User: What is the target, and where does the antibody sit on it?

Expert: The target is a Fido domain-containing protein, possibly just one domain of it. The site is mostly helical, with a hydrophobic patch bordered by charged side chains.

User: Here is the target sequence: MPEGLTLAEVLELHDRQIARYGGSSGLREPGLLESALAQPTQELFGQARYPSVPAQAAAYLYFISRAHAFVDANKRTALNCALVWLALHGLRLTLTPDEVFDLTLQVAQGHFSLGEVIERFEGAT

And the starting antibody Fv: VH: QVQLVQSGAEVKKPGASVKVSCKASGYTSANYLTGWFRQAPGQGLEWIGDINTLRGHKNYNEIFKGKATMTADTSTNTAYMELSSLRSEDTAVYYCSRDFLFDDGPYWGQGTLVTVSS VL: DIQMTQRPDSLSASVGDRVTMSCKSSQSLPFLHGFFNALTWYQQKPGQPPKLLIYWARYRQSGVPDRFSGSGSGTDFTFTISSLQPEDIATYYCQNRLGIPPTFGQGTKVEIK

In silico complex, binder last:
């Protein structure tokens, strides 16, 4: 299992979203994306900051969507990263498509704290 | 739950056109990829193309370029696929689908039989 | 275009049997450094639209029974029904989802003896 999603992996996922759904390619703020990718697997004092896989997936959604580092497909890339992370660990969300889209939009708009997103992911895996 | 409801069966003469509709219900976002496929009697599935209804992005299978035209109406959450210059070989069941990267996709419509005969 | 070849074209088995079928692509289907493969398995019963069973070669869709599984990577993929049930009579299709066009195999028809 990978330590965490790499920049190259997230760029590949973004490219697939653009190719599939359209929009403008481009990474405006590579530093913001790199900072966002460092968060989900971060350790503090030898302890995982987000100790469960669902919590780490929620962190991917939260930090990537809020970083807004791409020209387009920020929300969709953030969600895809979260779902890929769950899949790599044999998990999936049990939310409906409408629930997932609404959650993703509201996270990007700053309407949920990270803790609230984590609770939603842990309750739906 | 998303449901895709397609328009009813059509019988057409060679040279005519047909327009098949695919209406999504139980879902409000237009930012999906609606795919179109066909299946001739006793045959496998063939991809015609797909359209993103919000952004207008379209991909056509090369063999259907100039033959198929995909459009969408976001206000009614309905996608359309029109086939022109129909031939008997176009007789098939035509399907729409909605493609997601989430745990529920893709959804498929019930199919629309298009029969082309003299 | 990526060609998808399924084998066998048809098979007949008894209730409770383990059933396997293969799908071979003309090009490799990996993404994300080969952790995933862009291959989908569908079930289609007569008169019905296809139903997605397996995505990314090995992941079951929500609501799909545990008896269905997928495996393989690169160009060689396998679909397995661990214990065939009467309701599994259908044609099974693989589909490349790496590129455009997202091509289908010709199908494997499964019947009960």
């Amino acid at each position: 299992m990978p330590e965490g999603l790499t920049l190259a992996e997230v760029l590949e996922l973004h490219d697939r979203q653009i190719a599939r759904y359209g929009g403008s390619s481009g990474l405006r703020e590579p530093g913001l994306l790199e900072s966002a990718l460092a968060q989900p697997t971060q350790e503090l004092f030898g302890q995982a900051r987000y100790p469960s896989v669902p919590a780490q997936a929620a962190a991917y959604l939260y930090f990537i969507s809020r970083a807004h580092a791409f020209v387009d497909a920020n929300k969709r890339t953030a969600l895809n990263c979260a779902l890929v992370w769950l899949a790599l660990h044999g998990l999936r969300l049990t939310l409906t498509p409408d629930e997932v889209f609404d959650l993703t939009l509201q996270v990007a708009q700053g309407h949920f704290s990270l803790g609230e997103v984590i609770e939603r992911f842990e309750g739906a895996t | 739950q998303v449901q895709l409801v397609q328009s009813g069966a059509e019988v057409k003469k060679p040279g005519a056109s047909v327009k098949v509709s695919c209406k999504a219900s139980g879902y409000t976002s237009a930012n999906y990829l609606t795919g179109w496929f066909r299946q001739a009697p006793g045959q496998g599935l063939e991809w015609i193309g797909d359209i993103n209804t919000l952004r207008g992005h379209k991909n056509y299978n090369e063999i259907f370029k100039g033959k198929a035209t995909m459009t969408a109406d976001t206000s009614t959450n309905t996608a359309y696929m029109e086939l022109s210059s129909l031939r008997s070989e176009d007789t098939a069941v035509y399907y729409c689908s909605r493609d997601f990267l989430f745990d529920d996709g893709p959804y498929w419509g019930q199919g629309t039989l298009v029969t082309v005969s003299s | 275009d990526i060609q998808m070849t399924q084998r066998p074209d048809s098979l007949s088995a008894s209730v409770g049997d383990r059933v396997t079928m293969s799908c071979k692509s003309s090009q490799s289907l990996p993404f994300l450094h080969g952790f995933f493969n862009a291959l989908t398995w569908y079930q289609q019963k007569p008169g019905q639209p296809p139903k997605l069973l397996i995505y990314w070669a090995r992941y079951r869709q929500s609501g799909v029974p545990d008896r269905f599984s997928g495996s393989g990577s690169g160009t060689d993929f396998t679909f397995t029904i661990s214990s065939l049930q009467p309701e599994d009579i259908a044609t099974y299709y693989c589909q490349n989802r790496l590129g455009i066009p997202p091509t289908f195999g010709q199908g494997t028809k499964v019947e009960i003896k």

How should I read the results?

Expert: All structures and outcomes here come from a structural model, so they are plausible predictions without experimental confirmation. Numbering runs sequentially along each chain. Binder residues carry HC (heavy chain) or LC (light chain), and unprefixed residues are the target's. Each design is compared with the baseline, the best so far.

Initially, LC CDR-L1 and CDR-L2 cover Leu13, Val84, Ala87 and Leu88, while the HC loops reach Arg20, Tyr21, Pro97 and Phe101.

User: What does HC D104P do?

Expert: It ranks about the same, so the baseline stays. Neither aspartate nor proline at this CDR-H3 position keeps hold of the target, which may explain the tolerance. Elsewhere, HC Asn52 loses its hydrogen bond to the Tyr21 backbone.

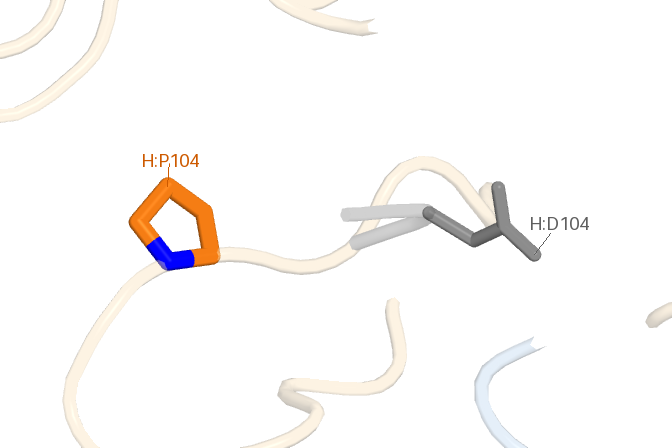
HC D104P has no target residue near enough to draw; close-ups show old side chains in gray, new ones in orange and target residues in blue. Only one of the repeated predictions is pictured each time, with dashes for its possible hydrogen bonds; the discussion ignores those that don't recur across predictions.

User: And LC A38Y?

Expert: Predicted binding is stronger, and this becomes the baseline. The CDR-L1 alanine made no lasting contact, whereas tyrosine lies against Arg16, and an aromatic ring suits arginine's flat, charged end. LC Phe31 moves from Arg16 to Leu13, and LC Arg97 gains a backbone hydrogen bond with Arg16. The ring probably fills unused space.

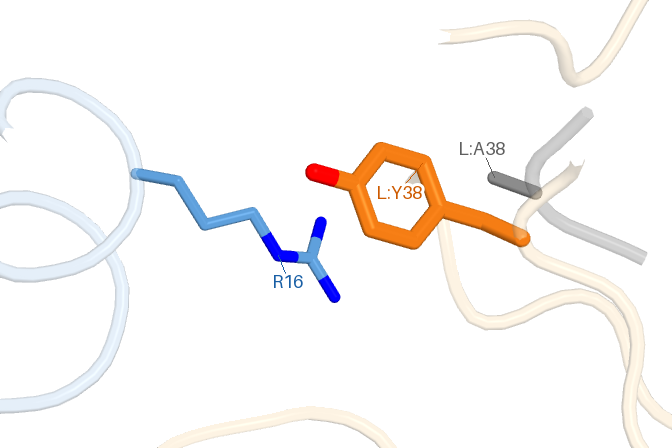
LC A38Y is shown with target Arg16.

User: How about HC D50Y + LC F31R + LC Y38R?

Expert: That is a large predicted loss, and the baseline holds. The model cannot place this antibody reliably, so its contacts are unknown. The substitutions remove the CDR-H2 salt bridge from HC Asp50 to Arg20, plus the rings touching Leu13 and Arg16. Adding two arginines near an already positive patch may cause repulsion, but no substitution can be blamed individually.

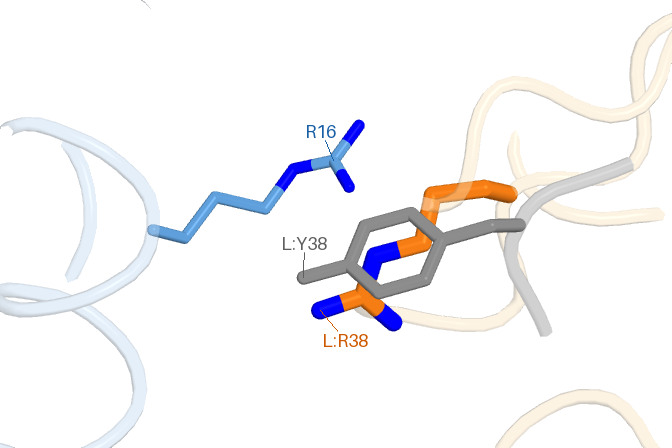
LC Y38R is overlaid on the earlier design's pose, with target Arg16.

User: What happens with HC N52D + HC L101S + LC L32I?

Expert: It ranks worse and is dropped. In CDR-H2, HC Asp52 touches Tyr21 without asparagine's hydrogen bond to its backbone. In CDR-H3, HC Ser101 keeps the backbone bond to Asn80 and meets Tyr21, but loses leucine's Gln17 bond and Arg76 contact. In CDR-L1, LC Ile32 retains Glu9 and Val84 but gives up Leu13 and the backbone bond to Glu12. These losses apparently outweigh a few new HC contacts elsewhere.

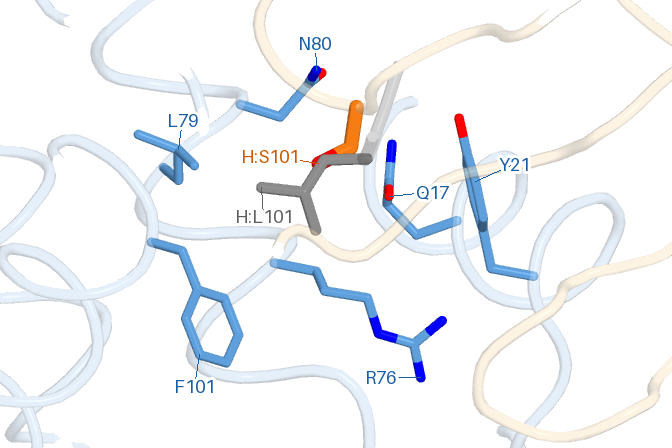
HC L101S is shown with target Gln17, Tyr21, Arg76, Leu79, Asn80 and Phe101.

User: What about LC L98K?

Expert: This design is superior by the score and becomes the baseline. Both leucine and lysine at this CDR-L3 position hydrogen-bond to Arg16 through the backbone. LC Gln61 gains a hydrogen bond to Arg92 elsewhere, but the contacts do not clearly explain the improvement.

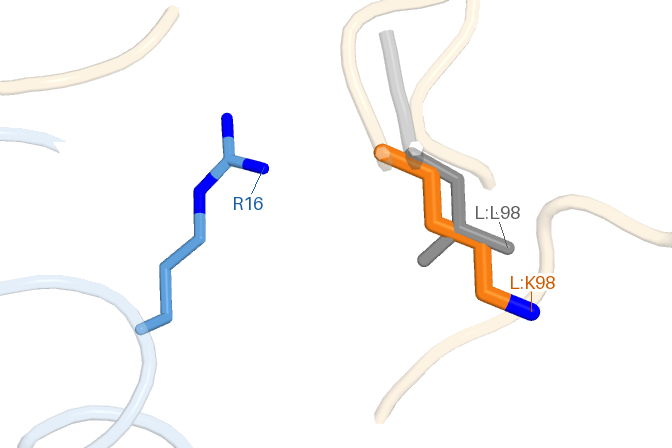
LC L98K is shown with target Arg16.

User: How does HC H57Q fare?

Expert: Predicted binding is essentially unchanged, and the baseline stays. The CDR-H2 histidine rested against Gly22, while glutamine only skims that area. The original contact seems to contribute little.

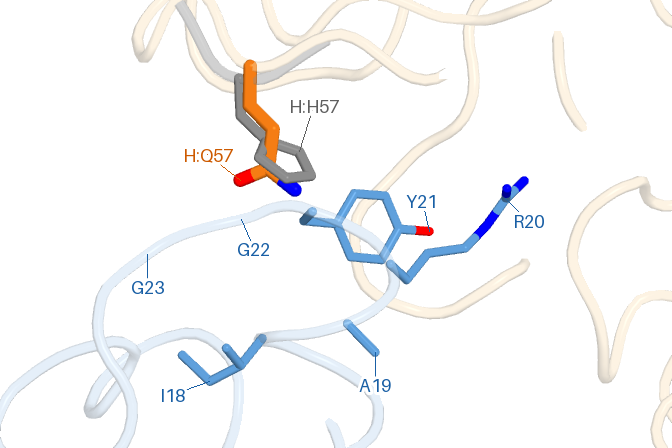
HC H57Q is shown with target residues Ile18 through Gly23.

User: And HC H57F + LC Y59H + LC S62Y?

Expert: It ranks level with the baseline and is not kept. HC Phe57 adds Tyr21 to the Gly22 contact. In CDR-L2, LC His59 preserves tyrosine's contact with Ala87, and LC Tyr62 settles against Thr94, which serine only grazed. HC Asp103 gains a hydrogen bond to Tyr21, while LC Gln61 loses its bond to Arg92. The changes may offset one another, or each matter little.

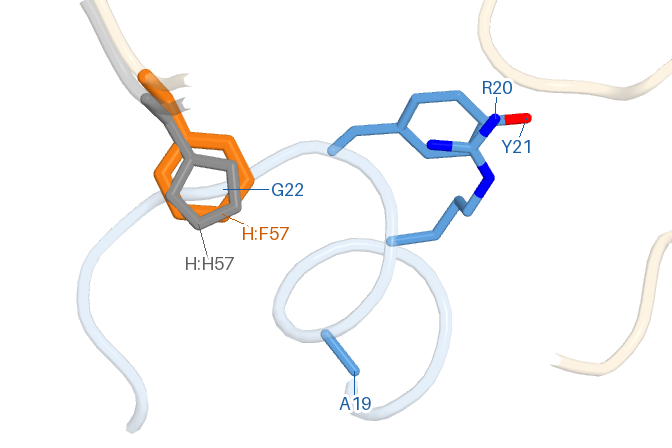
HC H57F is shown with target Ala19, Arg20, Tyr21 and Gly22.

User: What does LC F31L do?

Expert: Predicted binding is weaker, so phenylalanine stays. Its ring rested on Leu13, whereas the smaller leucine meets Glu12 instead. Neighboring LC Leu32 also loses Leu13, and the LC Gln61 bond to Arg92 disappears. Uncovering hydrophobic Leu13 is a likely cause.

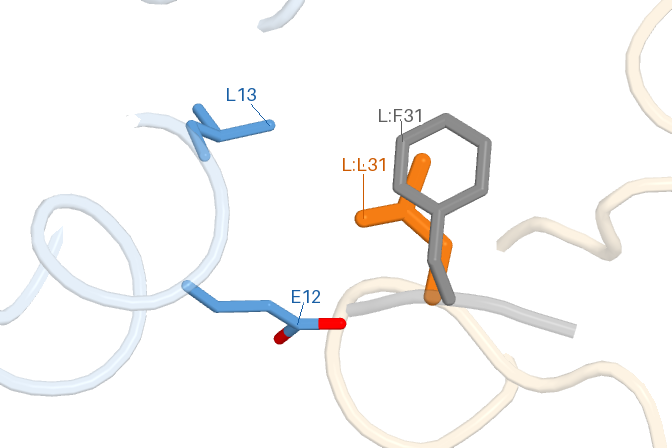
LC F31L is shown with target Glu12 and Leu13.

User: How about LC Y59D?

Expert: It is inferior by the score and is discarded. Tyrosine covered Ala87, but the short, charged aspartate makes no persistent contact. Since histidine kept that contact in a design that held its rank, a ring appears to suit this nonpolar spot.

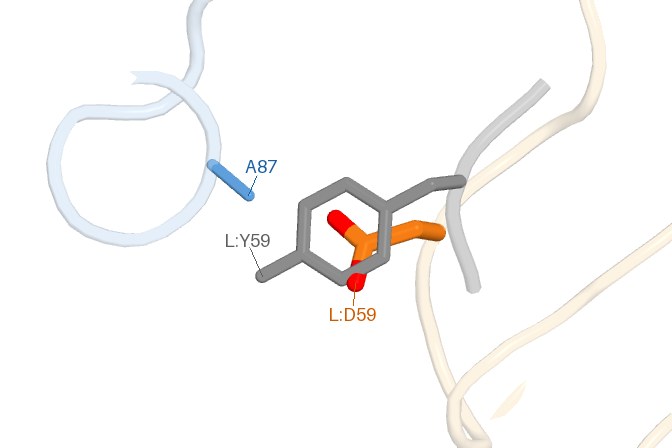
LC Y59D is shown with target Ala87.

User: And LC L32R?

Expert: The result is a predicted loss, so leucine stays. It contacted Glu9, Leu13 and Val84, with a backbone hydrogen bond to Glu12. Arginine merely brushes Glu9, forming no salt bridge despite the nearby acids. LC His33 also loses Glu9, and HC Asp99 its hydrogen bond to Tyr21, though other HC contacts appear. A long, charged side chain probably fits this partly hydrophobic spot poorly.

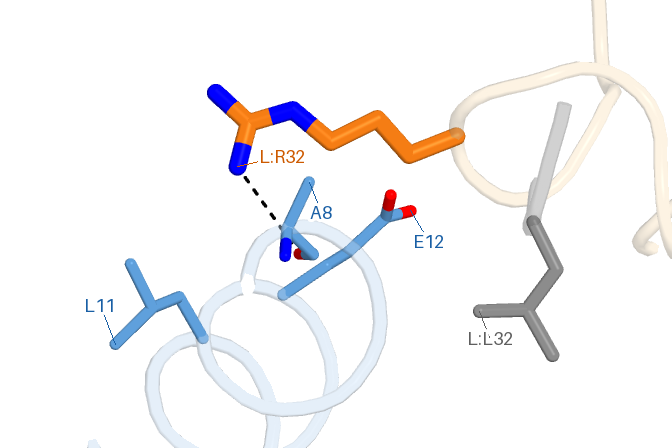
LC L32R is shown with the old binder overlaid on the new pose, near target Ala8, Leu11 and Glu12.

User: What happens with HC R55N + HC L101Y + HC F102T?

Expert: It ranks far better and becomes the baseline. In CDR-H2, HC Asn55 all but gives up Asp72, arginine's salt-bridge partner, but also removes a positive charge beside Arg76. HC Tyr101 keeps leucine's contacts with Tyr21, Arg76 and Phe101, and its backbone bonds to Asn80 as well as Gln17. Next door, HC Thr102 holds Leu79 and Leu83 but releases Pro97. Elsewhere, HC Asn31 reaches Leu105 and LC Pro102 reaches Arg20.

Less repulsion and a ring among aromatic neighbors could both help, but their shares cannot be separated.

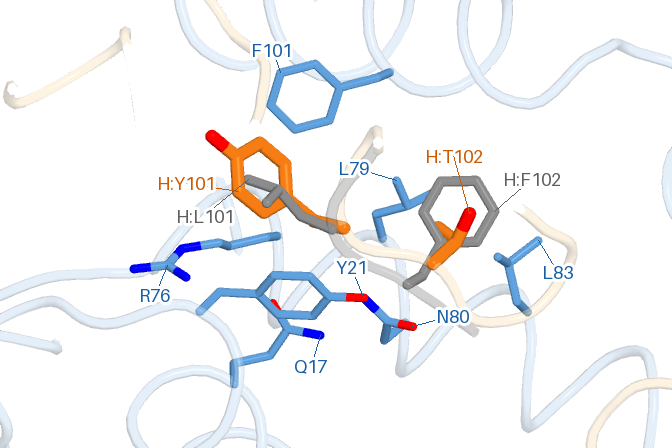
HC L101Y + HC F102T are shown with target Gln17, Tyr21, Arg76, Leu79, Asn80, Leu83 and Phe101.

User: What about HC Y27K + HC N59F + HC T102V?

Expert: The ranking hardly moves, and the baseline stays. In CDR-H1, HC Lys27 trades tyrosine's hydrogen bond to Asp102 for a salt bridge and loses Asp98. In CDR-H2, HC Phe59 leans on Gly22, which asparagine scarcely reached. HC Val102, similar in size to threonine, keeps its contacts and adds Pro97, while HC Asn31 loses Leu105. These exchanges may roughly cancel.

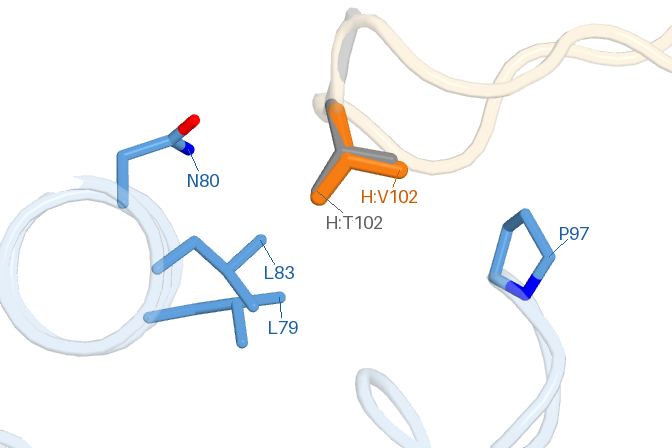
HC T102V is shown with target Leu79, Asn80, Leu83 and Pro97.

User: How does LC G99Q fare?

Expert: There is no clear predicted gain or loss, so glycine stays. Glutamine contacts Ala19, which this CDR-L3 position previously only grazed, and LC Ile100 forms a backbone-to-backbone hydrogen bond with it. HC Asn31 again loses Leu105, possibly offsetting those additions.

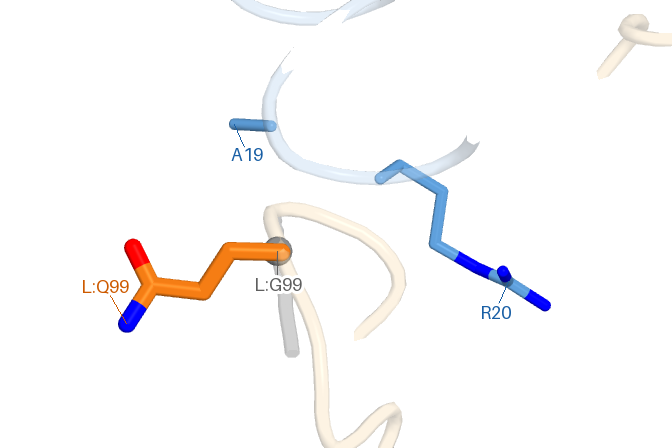
LC G99Q is shown with target Ala19 and Arg20.

User: And LC L32Y + LC H33Y + LC W56Y?

Expert: Predicted binding is much weaker, and the design is dropped. LC Tyr32 keeps Glu9 but leaves Glu12, Leu13 and Val84 for Pro2, Gly4, Leu5 and Leu88. LC Tyr33 loses histidine's hydrogen bond to Glu9. In CDR-L2, LC Tyr56 retains only Val84, where tryptophan also covered Leu83 and Ala87.

The antibody shifts, gaining CDR-H2 hydrogen bonds but losing HC contacts with Asp98, Asp102 and Leu105. Extra bulk in CDR-L1 and a smaller ring in CDR-L2 may together spoil the fit.

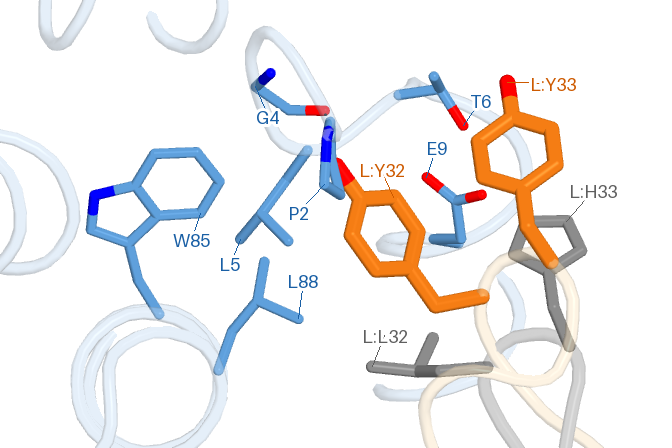
LC L32Y + LC H33Y are shown with target Pro2, Gly4, Leu5, Thr6, Glu9, Trp85 and Leu88.

User: Which design is best overall?

Expert: The one carrying LC A38Y + LC L98K + HC R55N + HC L101Y + HC F102T. It ranks far better than the start, and its interface is modelled with confidence.

Its sequence is: VH: QVQLVQSGAEVKKPGASVKVSCKASGYTSANYLTGWFRQAPGQGLEWIGDINTLNGHKNYNEIFKGKATMTADTSTNTAYMELSSLRSEDTAVYYCSRDFYTDDGPYWGQGTLVTVSS VL: DIQMTQRPDSLSASVGDRVTMSCKSSQSLPFLHGFFNYLTWYQQKPGQPPKLLIYWARYRQSGVPDRFSGSGSGTDFTFTISSLQPEDIATYYCQNRKGIPPTFGQGTKVEIK

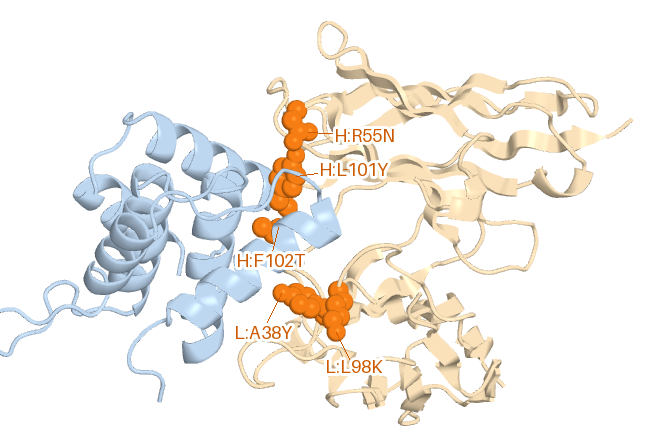
The final complex shows the target in pale blue, the binder in pale orange and the substituted side chains as orange spheres.

User: So what does this target want from a binder?

Expert: The predictions favor hydrophobic cover over Leu13, Leu83, Val84, Ala87 and Leu88. The best-supported choices are phenylalanine at LC 31, leucine at LC 32 and a ring at LC 59, with LC Phe36 and LC Trp56 completing the cover.

Around Arg16 and Arg20, they favor a ring at LC 38, while HC Asp103 and HC Asp50 supply salt bridges. LC Lys98 is also favored, for unclear reasons. In CDR-H3, the best combination puts tyrosine at HC 101 among Tyr21, Arg76 and Phe101, and a compact threonine or valine at HC 102, alongside neutral HC Asn55 in CDR-H2. HC 57, HC 104 and LC 99 tolerate the substitutions tried.

The predictions argue against uncovering Leu13 or Ala87 and against replacing LC Leu32. More tentatively, since the evidence comes from combined substitutions, they disfavor arginines at LC 31 and LC 38 and losing the acid opposite Arg20.